Interviewer: The target is an XdhC-CoxI domain-containing protein, possibly just one domain of it: MRDILPEIEKWQQEGEEIALATVVRASGSAPRPVGAKLAVTASGRMVGSVSGGCVEGAVFETAREVIKTGQPQLVHYGISDEMAWDVGLSCGGQIDVFIEKLV

The starting binder is a nanobody, numbered sequentially along its chain rather than by an antibody scheme: QWQLVESGGGLVQAGGSLRLSCTASGFTFSDYLMGWYRQTAGNEREWVAFISDGGLTFYADSVKGRFTISRDNAKNTVYLQMNSLKPEDTAVYYCAAHPFGSNGATHWGQGTPVTVSS

Co-folded model of the target and the binder:
């Protein structure tokens, strides 16, 4: 959180709508620990990580929906061998991510 | 068979406080993420608060600063401390449990009614 907080504060000052994704459960070879955060704006800016690149695109799409509706979501991501091969990344395991709109 | 049993609801005047409890049995409580939801007649169930198995807490904007979720794994119980209650907090409050790997709650209590009078 501390490493992404300056960028979040900058975006808030700019009037951006922001969603924050937090890893709330992780198992297996998940690349990021519980408590890891990713912040995204409605305009497509991102800082932080919840999966080291494996599912950040899927998290971003859900985050945009959360910004639009204001309703938080708890989403499970299982990282398959196919997902890892498609993006060329070394990641695995499973995570649950809580995605909420910052106010 | 798993079970979630809510208690602590009732009638309270605006500005008052209530503490809801939800006691779990039939599953490994410490492995579950726990949440509180509420529902008024004719409306969809609304998320209120969430606590992870590791103690991370999250709140709906309408209750931030007023409600506090906590858990006691030794008692298989999750709590919702509700302070500074408003008439719009009137609802049936539901406890819910979220297993790992599910995109939503799979275990629900029967609900405890809360009425906040003006």
């Amino acid at each position: 959180m501390r490493d992404i907080l300056p960028e979040i504060e900058k975006w808030q000052q700019e009037g951006e709508e922001i969603a924050l994704a937090t890893v709330v459960r992780a198992s297996g070879s998940a690349p990021r620990p519980v408590g890891a955060k990713l912040a995204v704006t409605a305009s497509g800016r991102m800082v932080g990580s919840v999966s080291g690149g494996c599912v950040e695109g899927a998290v971003f799409e859900t985050a945009r929906e959360v910004i639009k509706t204001g309703q938080p979501q708890l989403v499970h991501y299982g990282i398959s061998d196919e997902m890892a091969w498609d993006v060329g990344l070394s990641c695995g395991g499973q995570i649950d991510v809580f995605i909420e709109k910052l106010v | 068979q798993w079970q979630l049993v809510e208690s602590g609801g009732g009638l309270v005047q605006a500005g008052g406080s209530l503490r809801l409890s939800c006691t779990a049995s039939g599953f490994t409580f410490s492995d579950y993420l726990m949440g509180w939801y509420r529902q008024t007649a004719g409306n969809e169930r609304e998320w209120v608060a969430f606590i992870s198995d590791g103690g991370l807490t999250f709140y709906a904007d309408s209750v931030k600063g007023r409600f506090t979720i906590s858990r006691d794994n030794a008692k298989n119980t999750v709590y919702l401390q509700m302070n500074s209650l408003k008439p719009e907090d009137t609802a049936v409050y539901y406890c819910a449990a979220h297993p790992f790997g599910s995109n939503g709650a799979t275990h629900w209590g029967q609900g405890t009614p809360v009425t906040v009078s003006s």

Where do they meet?

Designer: All structures and binding effects here are predicted by computation, not measured in a laboratory. The site lies mostly on target strands, where V24, L74 and F98 offer a hydrophobic surface, with charged R25 and D96 alongside. The binder's L33, W47, F50, L56 and F58 cover the hydrophobic part, while all three CDR loops reach target R25.

Interviewer: What does G101R do?

Designer: Binder G101, in CDR3, only brushes target H76 and D96. The mutant ranks lower than the start, which stays our reference, meaning the best design so far. It has no reliable modelled pose. Arginine may be too bulky here, or the loop may need glycine's backbone freedom.

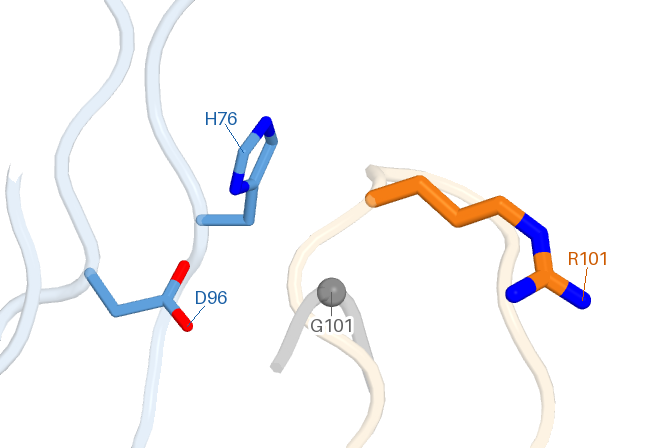
G101R near target H76 and D96, with the old side chain gray, the new one orange and target residues blue. Throughout, dashed lines are the polar contacts of just the one model drawn; some don't hold up in repeat predictions, and the text doesn't count them.

Interviewer: What about F100L, next door?

Designer: The binder's F100 ring lies against target R25, S27, H76, Q94 and D96. The mutation is predicted to be harmless, ranking about level, and the reference stays. Leucine keeps only the R25 contact, which suggests that the ring's other contacts add little.

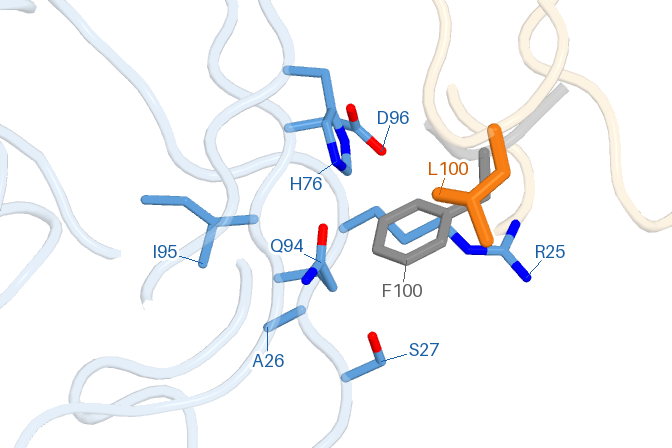
F100L beside target R25, S27, H76, Q94 and D96.

Interviewer: And S52G/F100V?

Designer: This replaces the same ring along with binder S52, a CDR2 residue that grazes target V24. The modelled interface deteriorates, and the binder's placement becomes uncertain. Valine may be too short to reach target R25 as leucine does, but glycine could also loosen CDR2.

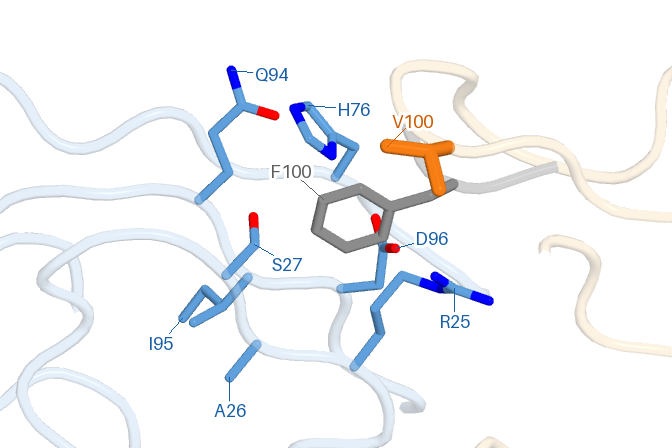
F100V with target R25, S27, H76, Q94 and D96.

Interviewer: How does L56S/F100N fare?

Designer: Binder L56, in CDR2, rests on target V24, and binder F100 on the patch around target R25. The pair is predicted to be very harmful. No dependable pose emerges. Two hydrophobic side chains become smaller and polar, so lost packing is plausible, though I cannot divide the blame.

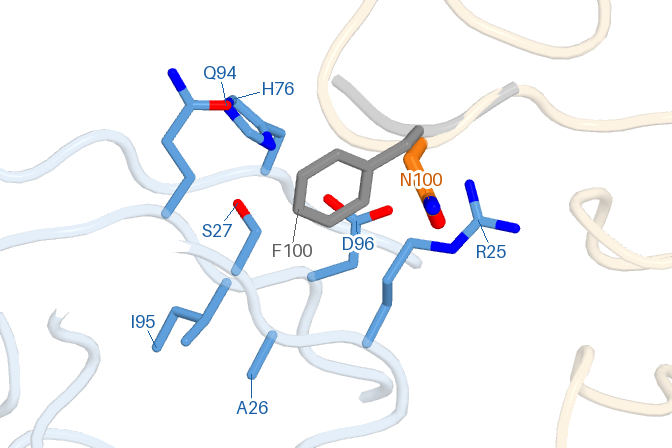
F100N, laid onto the reference pose, near target R25, S27, H76, Q94 and D96.

Interviewer: What happens with F58M/N103L?

Designer: In CDR2, F58 spans target T22, V24 and F98. In CDR3, N103 hydrogen-bonds to the backbone of target H76. The mutant ranks lower and cannot be placed with confidence. Methionine lacks the flat ring and leucine's side chain cannot hydrogen-bond, so either loss could matter.

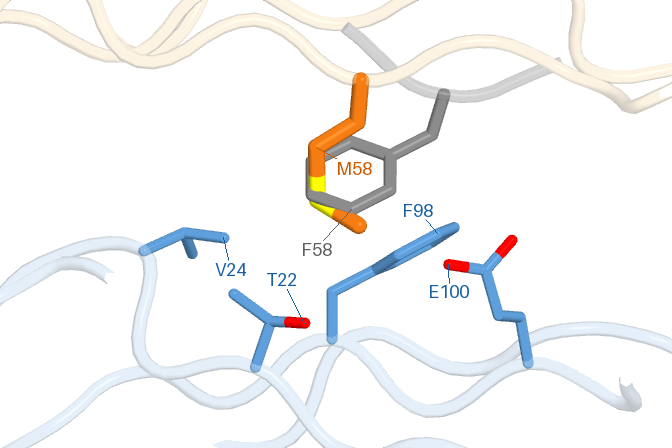
F58M among target T22, V24, F98 and E100.

Interviewer: And F58I/F100D?

Designer: Both binder rings are replaced, one from the target's V24 and F98 patch, the other from beside R25 and D96. This is predicted to be harmful, with no trustworthy pose. Aspartate could pair with target R25, but might be repelled by D96, and isoleucine may cover its patch less well.

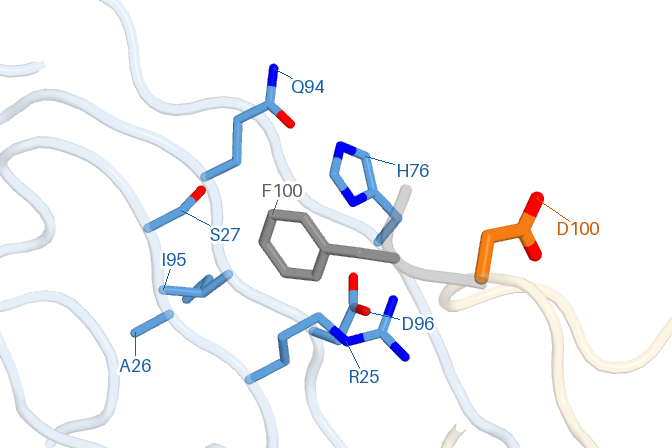
F100D near target R25, S27, H76, Q94 and D96.

Interviewer: What does H98Y change?

Designer: Binder H98, in CDR3, leans on target L74. The mutant ranks higher and becomes the reference. Tyrosine leans on the same leucine, so the contacts do not explain the gain, although a larger ring may suit this particular arrangement.

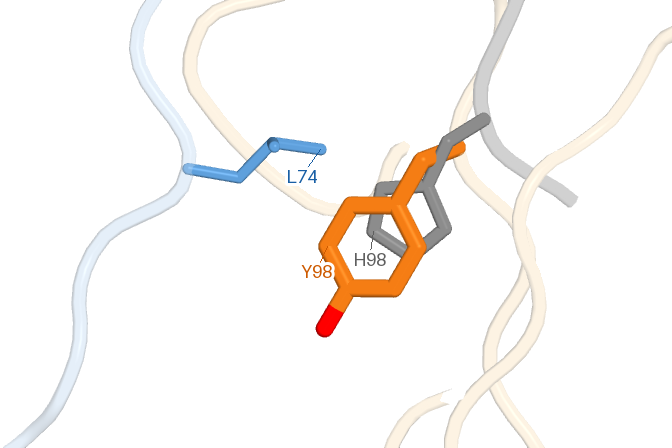
H98Y beside target L74.

Interviewer: With binder Y98 carried forward, what about D53Y?

Designer: D53, in CDR2, forms a salt bridge with target R25. The modelled interface deteriorates sharply, leaving no convincing pose. Because this mutation stands alone, the effect belongs to position 53. It probably reflects losing the negative charge opposite the arginine, crowding by the large ring, or both.

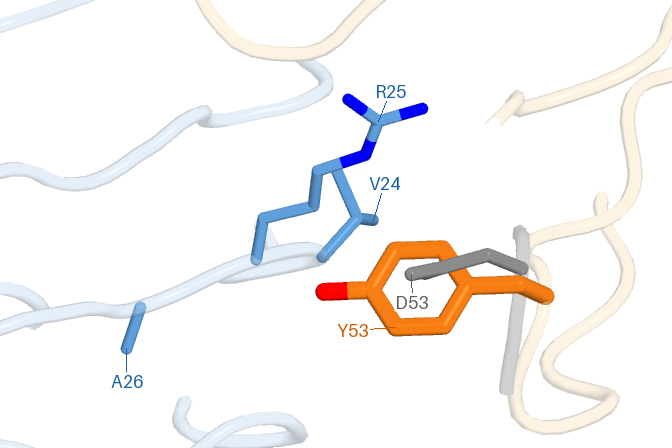
D53Y next to target V24, R25 and A26.

Interviewer: How about S30T/F100Y?

Designer: S30, in CDR1, has no consistent target contact, while binder F100 now touches target R25, S27, Q94 and D96. The modelled interface improves greatly, and both mutations enter the reference.

Binder Y100 lies against target V24, R25, L74 and D96, and T30 just reaches R25. Other binder residues adjust: D31 trades its backbone hydrogen bond with R25 for a salt bridge, L33 trades R25 for target F98, S52 settles onto V24, and F50 leaves L74. Tyrosine keeps an aromatic ring and adds a hydroxyl, which may suit this border between hydrophobic and charged residues. Still, its effect is not separated from threonine's.

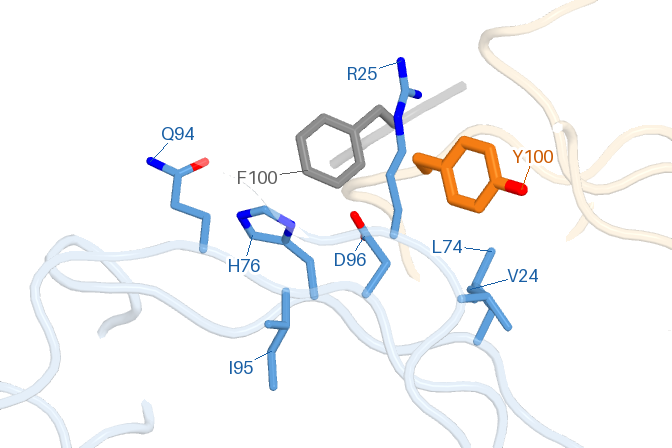
F100Y among target V24, R25, L74, H76, Q94 and D96.

Interviewer: What does Y59R/Y98H do from there?

Designer: Binder Y59, in CDR2, grazes target E100, and binder Y98 sits on target L74. The pair is predicted to be helpful and becomes the reference. R59 still only grazes E100, and the restored H98 touches L74 lightly. Attraction between arginine and glutamate could explain the gain, since opposite charges need no close packing. Histidine ranks below tyrosine in the starting background, which also hints at R59, but the interface has since rearranged, so the credit stays uncertain.

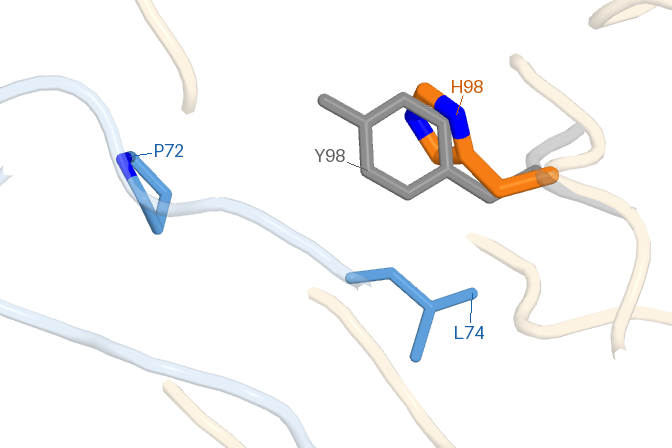
Y98H near target P72 and L74.

Interviewer: And D31R/L56F?

Designer: Binder D31 holds a salt bridge to target R25, and L56 covers target V24. The mutant ranks far lower, with no reliable pose. Reversing the charge probably sets two arginines against each other, and phenylalanine may not fit leucine's space.

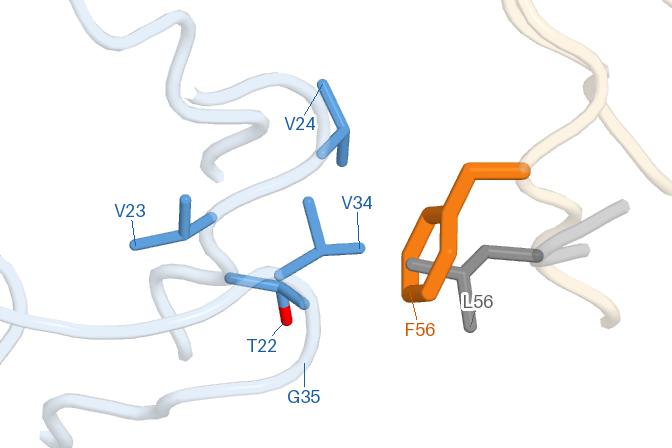
L56F with target T22, V23, V24, V34 and G35.

Interviewer: What about F58Y/R59H?

Designer: Binder F58 contacts target T22, V24 and F98, with R59 at the fringe of target E100. The pair is predicted to be strongly harmful, and the pose is unresolved. A hydroxyl may be costly to bury on that largely hydrophobic patch, while mostly neutral histidine would give up the attraction to glutamate.

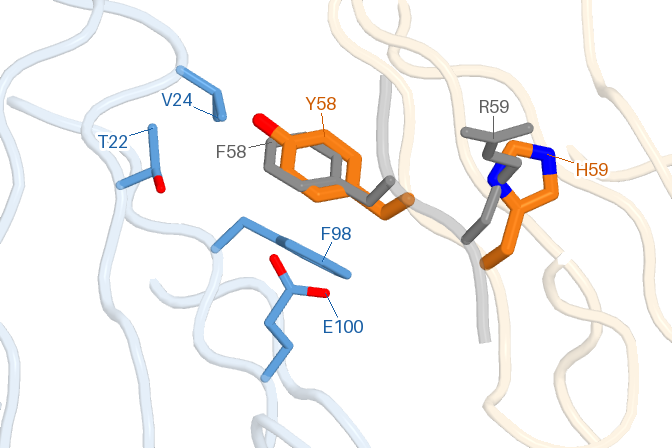
F58Y/R59H beside target T22, V24, F98 and E100.

Interviewer: How does P99L/N103T compare?

Designer: Both are in CDR3, where P99 skims target L74 and N103 no longer has a steady partner. The mutant ranks lower. L99 also skims L74 and T103 also lacks a partner, so contacts offer no explanation. Proline's rigidity may help shape the loop.

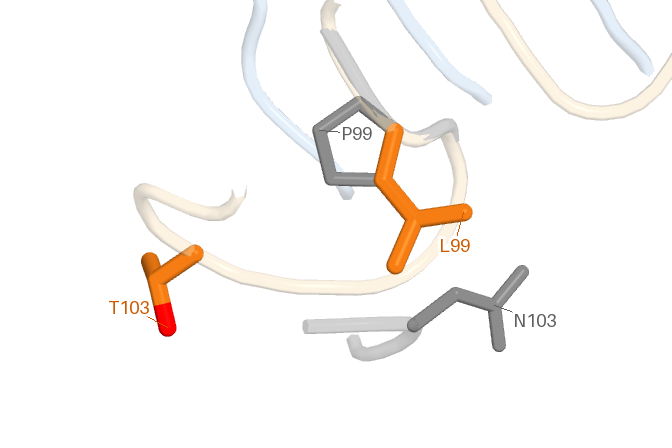
P99L/N103T, with no target residue close enough to be drawn.

Interviewer: And H98M?

Designer: Binder H98 is only lightly in touch with target L74. The modelled interface deteriorates, even though methionine packs more fully against that leucine. Closer contact is evidently not enough. Perhaps a ring, histidine or tyrosine, supports CDR3 better than a flexible chain.

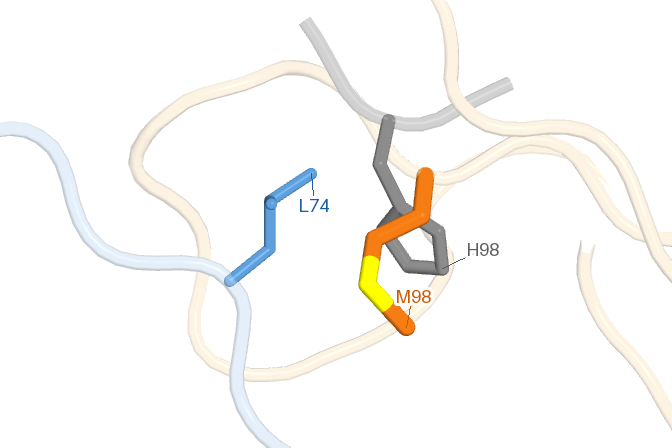
H98M next to target L74.

Interviewer: What happens with T30S/Y100F?

Designer: In this reference, binder T30 makes a backbone hydrogen bond with target R25, and Y100 contacts target V24, R25, L74 and D96. The mutant ranks far lower. S30 loses steady contact, and the phenylalanine returns to its starting partners, leaving V24 and L74. Binder D31 reverts from salt bridge to backbone hydrogen bond, L33 leaves target F98, and S52 leaves V24. Renewed packing by binder F50 and D53 apparently does not compensate. This reversal supports the value of T30 and Y100 as a pair.

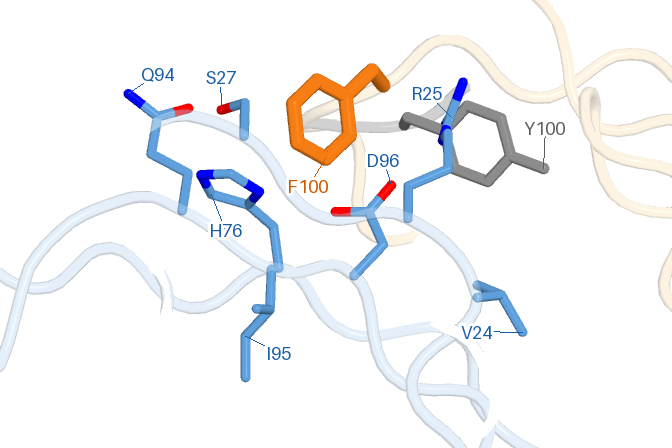
Y100F among target V24, R25, S27, H76, Q94 and D96.

Interviewer: What about L56K/F58G?

Designer: Both CDR2 residues cover target V24, and F58 also reaches target T22 and F98. The modelled interface deteriorates severely, and no dependable pose remains. Placing a charge by the hydrophobic patch while removing a whole ring probably dismantles the packing there.

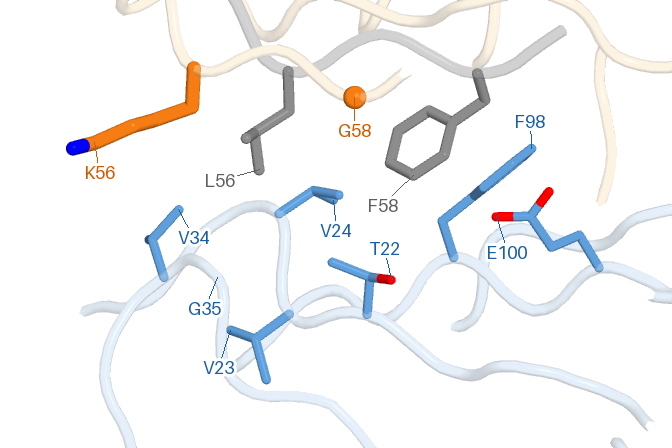
L56K/F58G near target T22, V24, V34, F98 and E100.

Interviewer: And P99L/Y100F?

Designer: Binder P99 brushes target L74, while Y100 lies across target V24, R25, L74 and D96. The pair is predicted to be very harmful. The pose shifts: L99 has no steady contact, and phenylalanine keeps only R25 and D96. Binder T30 loses its hydrogen bond, and S52 its packing on target V24. Keeping T30 is not enough here, which suggests that the tyrosine hydroxyl matters, though losing proline may contribute.

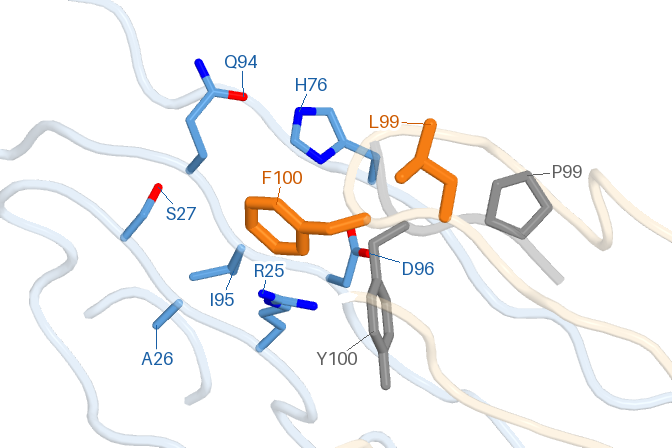
P99L/Y100F with target R25, S27, H76, Q94 and D96.

Interviewer: Which design ranks highest overall?

Designer: The one carrying S30T/Y59R/F100Y, which ranks far higher than the start: QWQLVESGGGLVQAGGSLRLSCTASGFTFTDYLMGWYRQTAGNEREWVAFISDGGLTFRADSVKGRFTISRDNAKNTVYLQMNSLKPEDTAVYYCAAHPYGSNGATHWGQGTPVTVSS

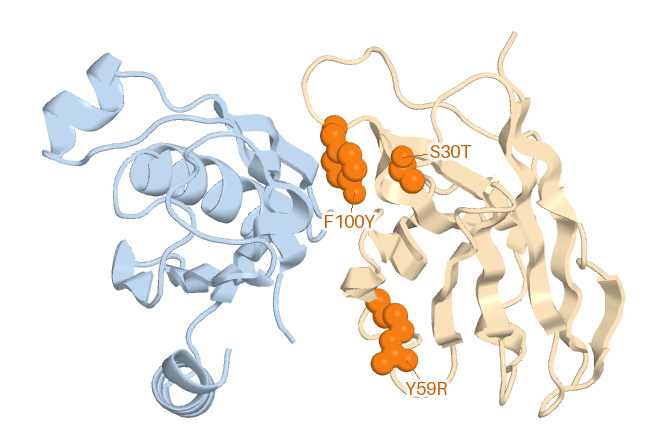
The whole final complex, with the target pale blue, the binder pale orange and side chains that differ from the start as orange spheres.

Interviewer: So what does this target want from a binder?

Designer: The predictions favor hydrophobic cover for target V24, L74 and F98, supplied by binder L33, W47, F50, L56 and F58. Around target R25 they favor aspartates at binder positions 31 and 53, although only D31 forms a salt bridge in the final model. They also favor T30 paired with Y100, whose ring reaches both hydrophobic and charged residues. In CDR3, they support a ring at 98, probably proline at 99, and glycine at 101, which ends up making a backbone hydrogen bond with target D96. A positive residue at 59, near target E100, may help.

They argue against positive charge facing target R25, tyrosine at binder 53, arginine at 101, and disturbing L56 or F58, though the evidence for 31, 56 and 58 comes only from paired mutations. Even an added hydroxyl appears to depend on its surroundings: it accompanies a large predicted gain at binder position 100 and a large predicted loss at 58.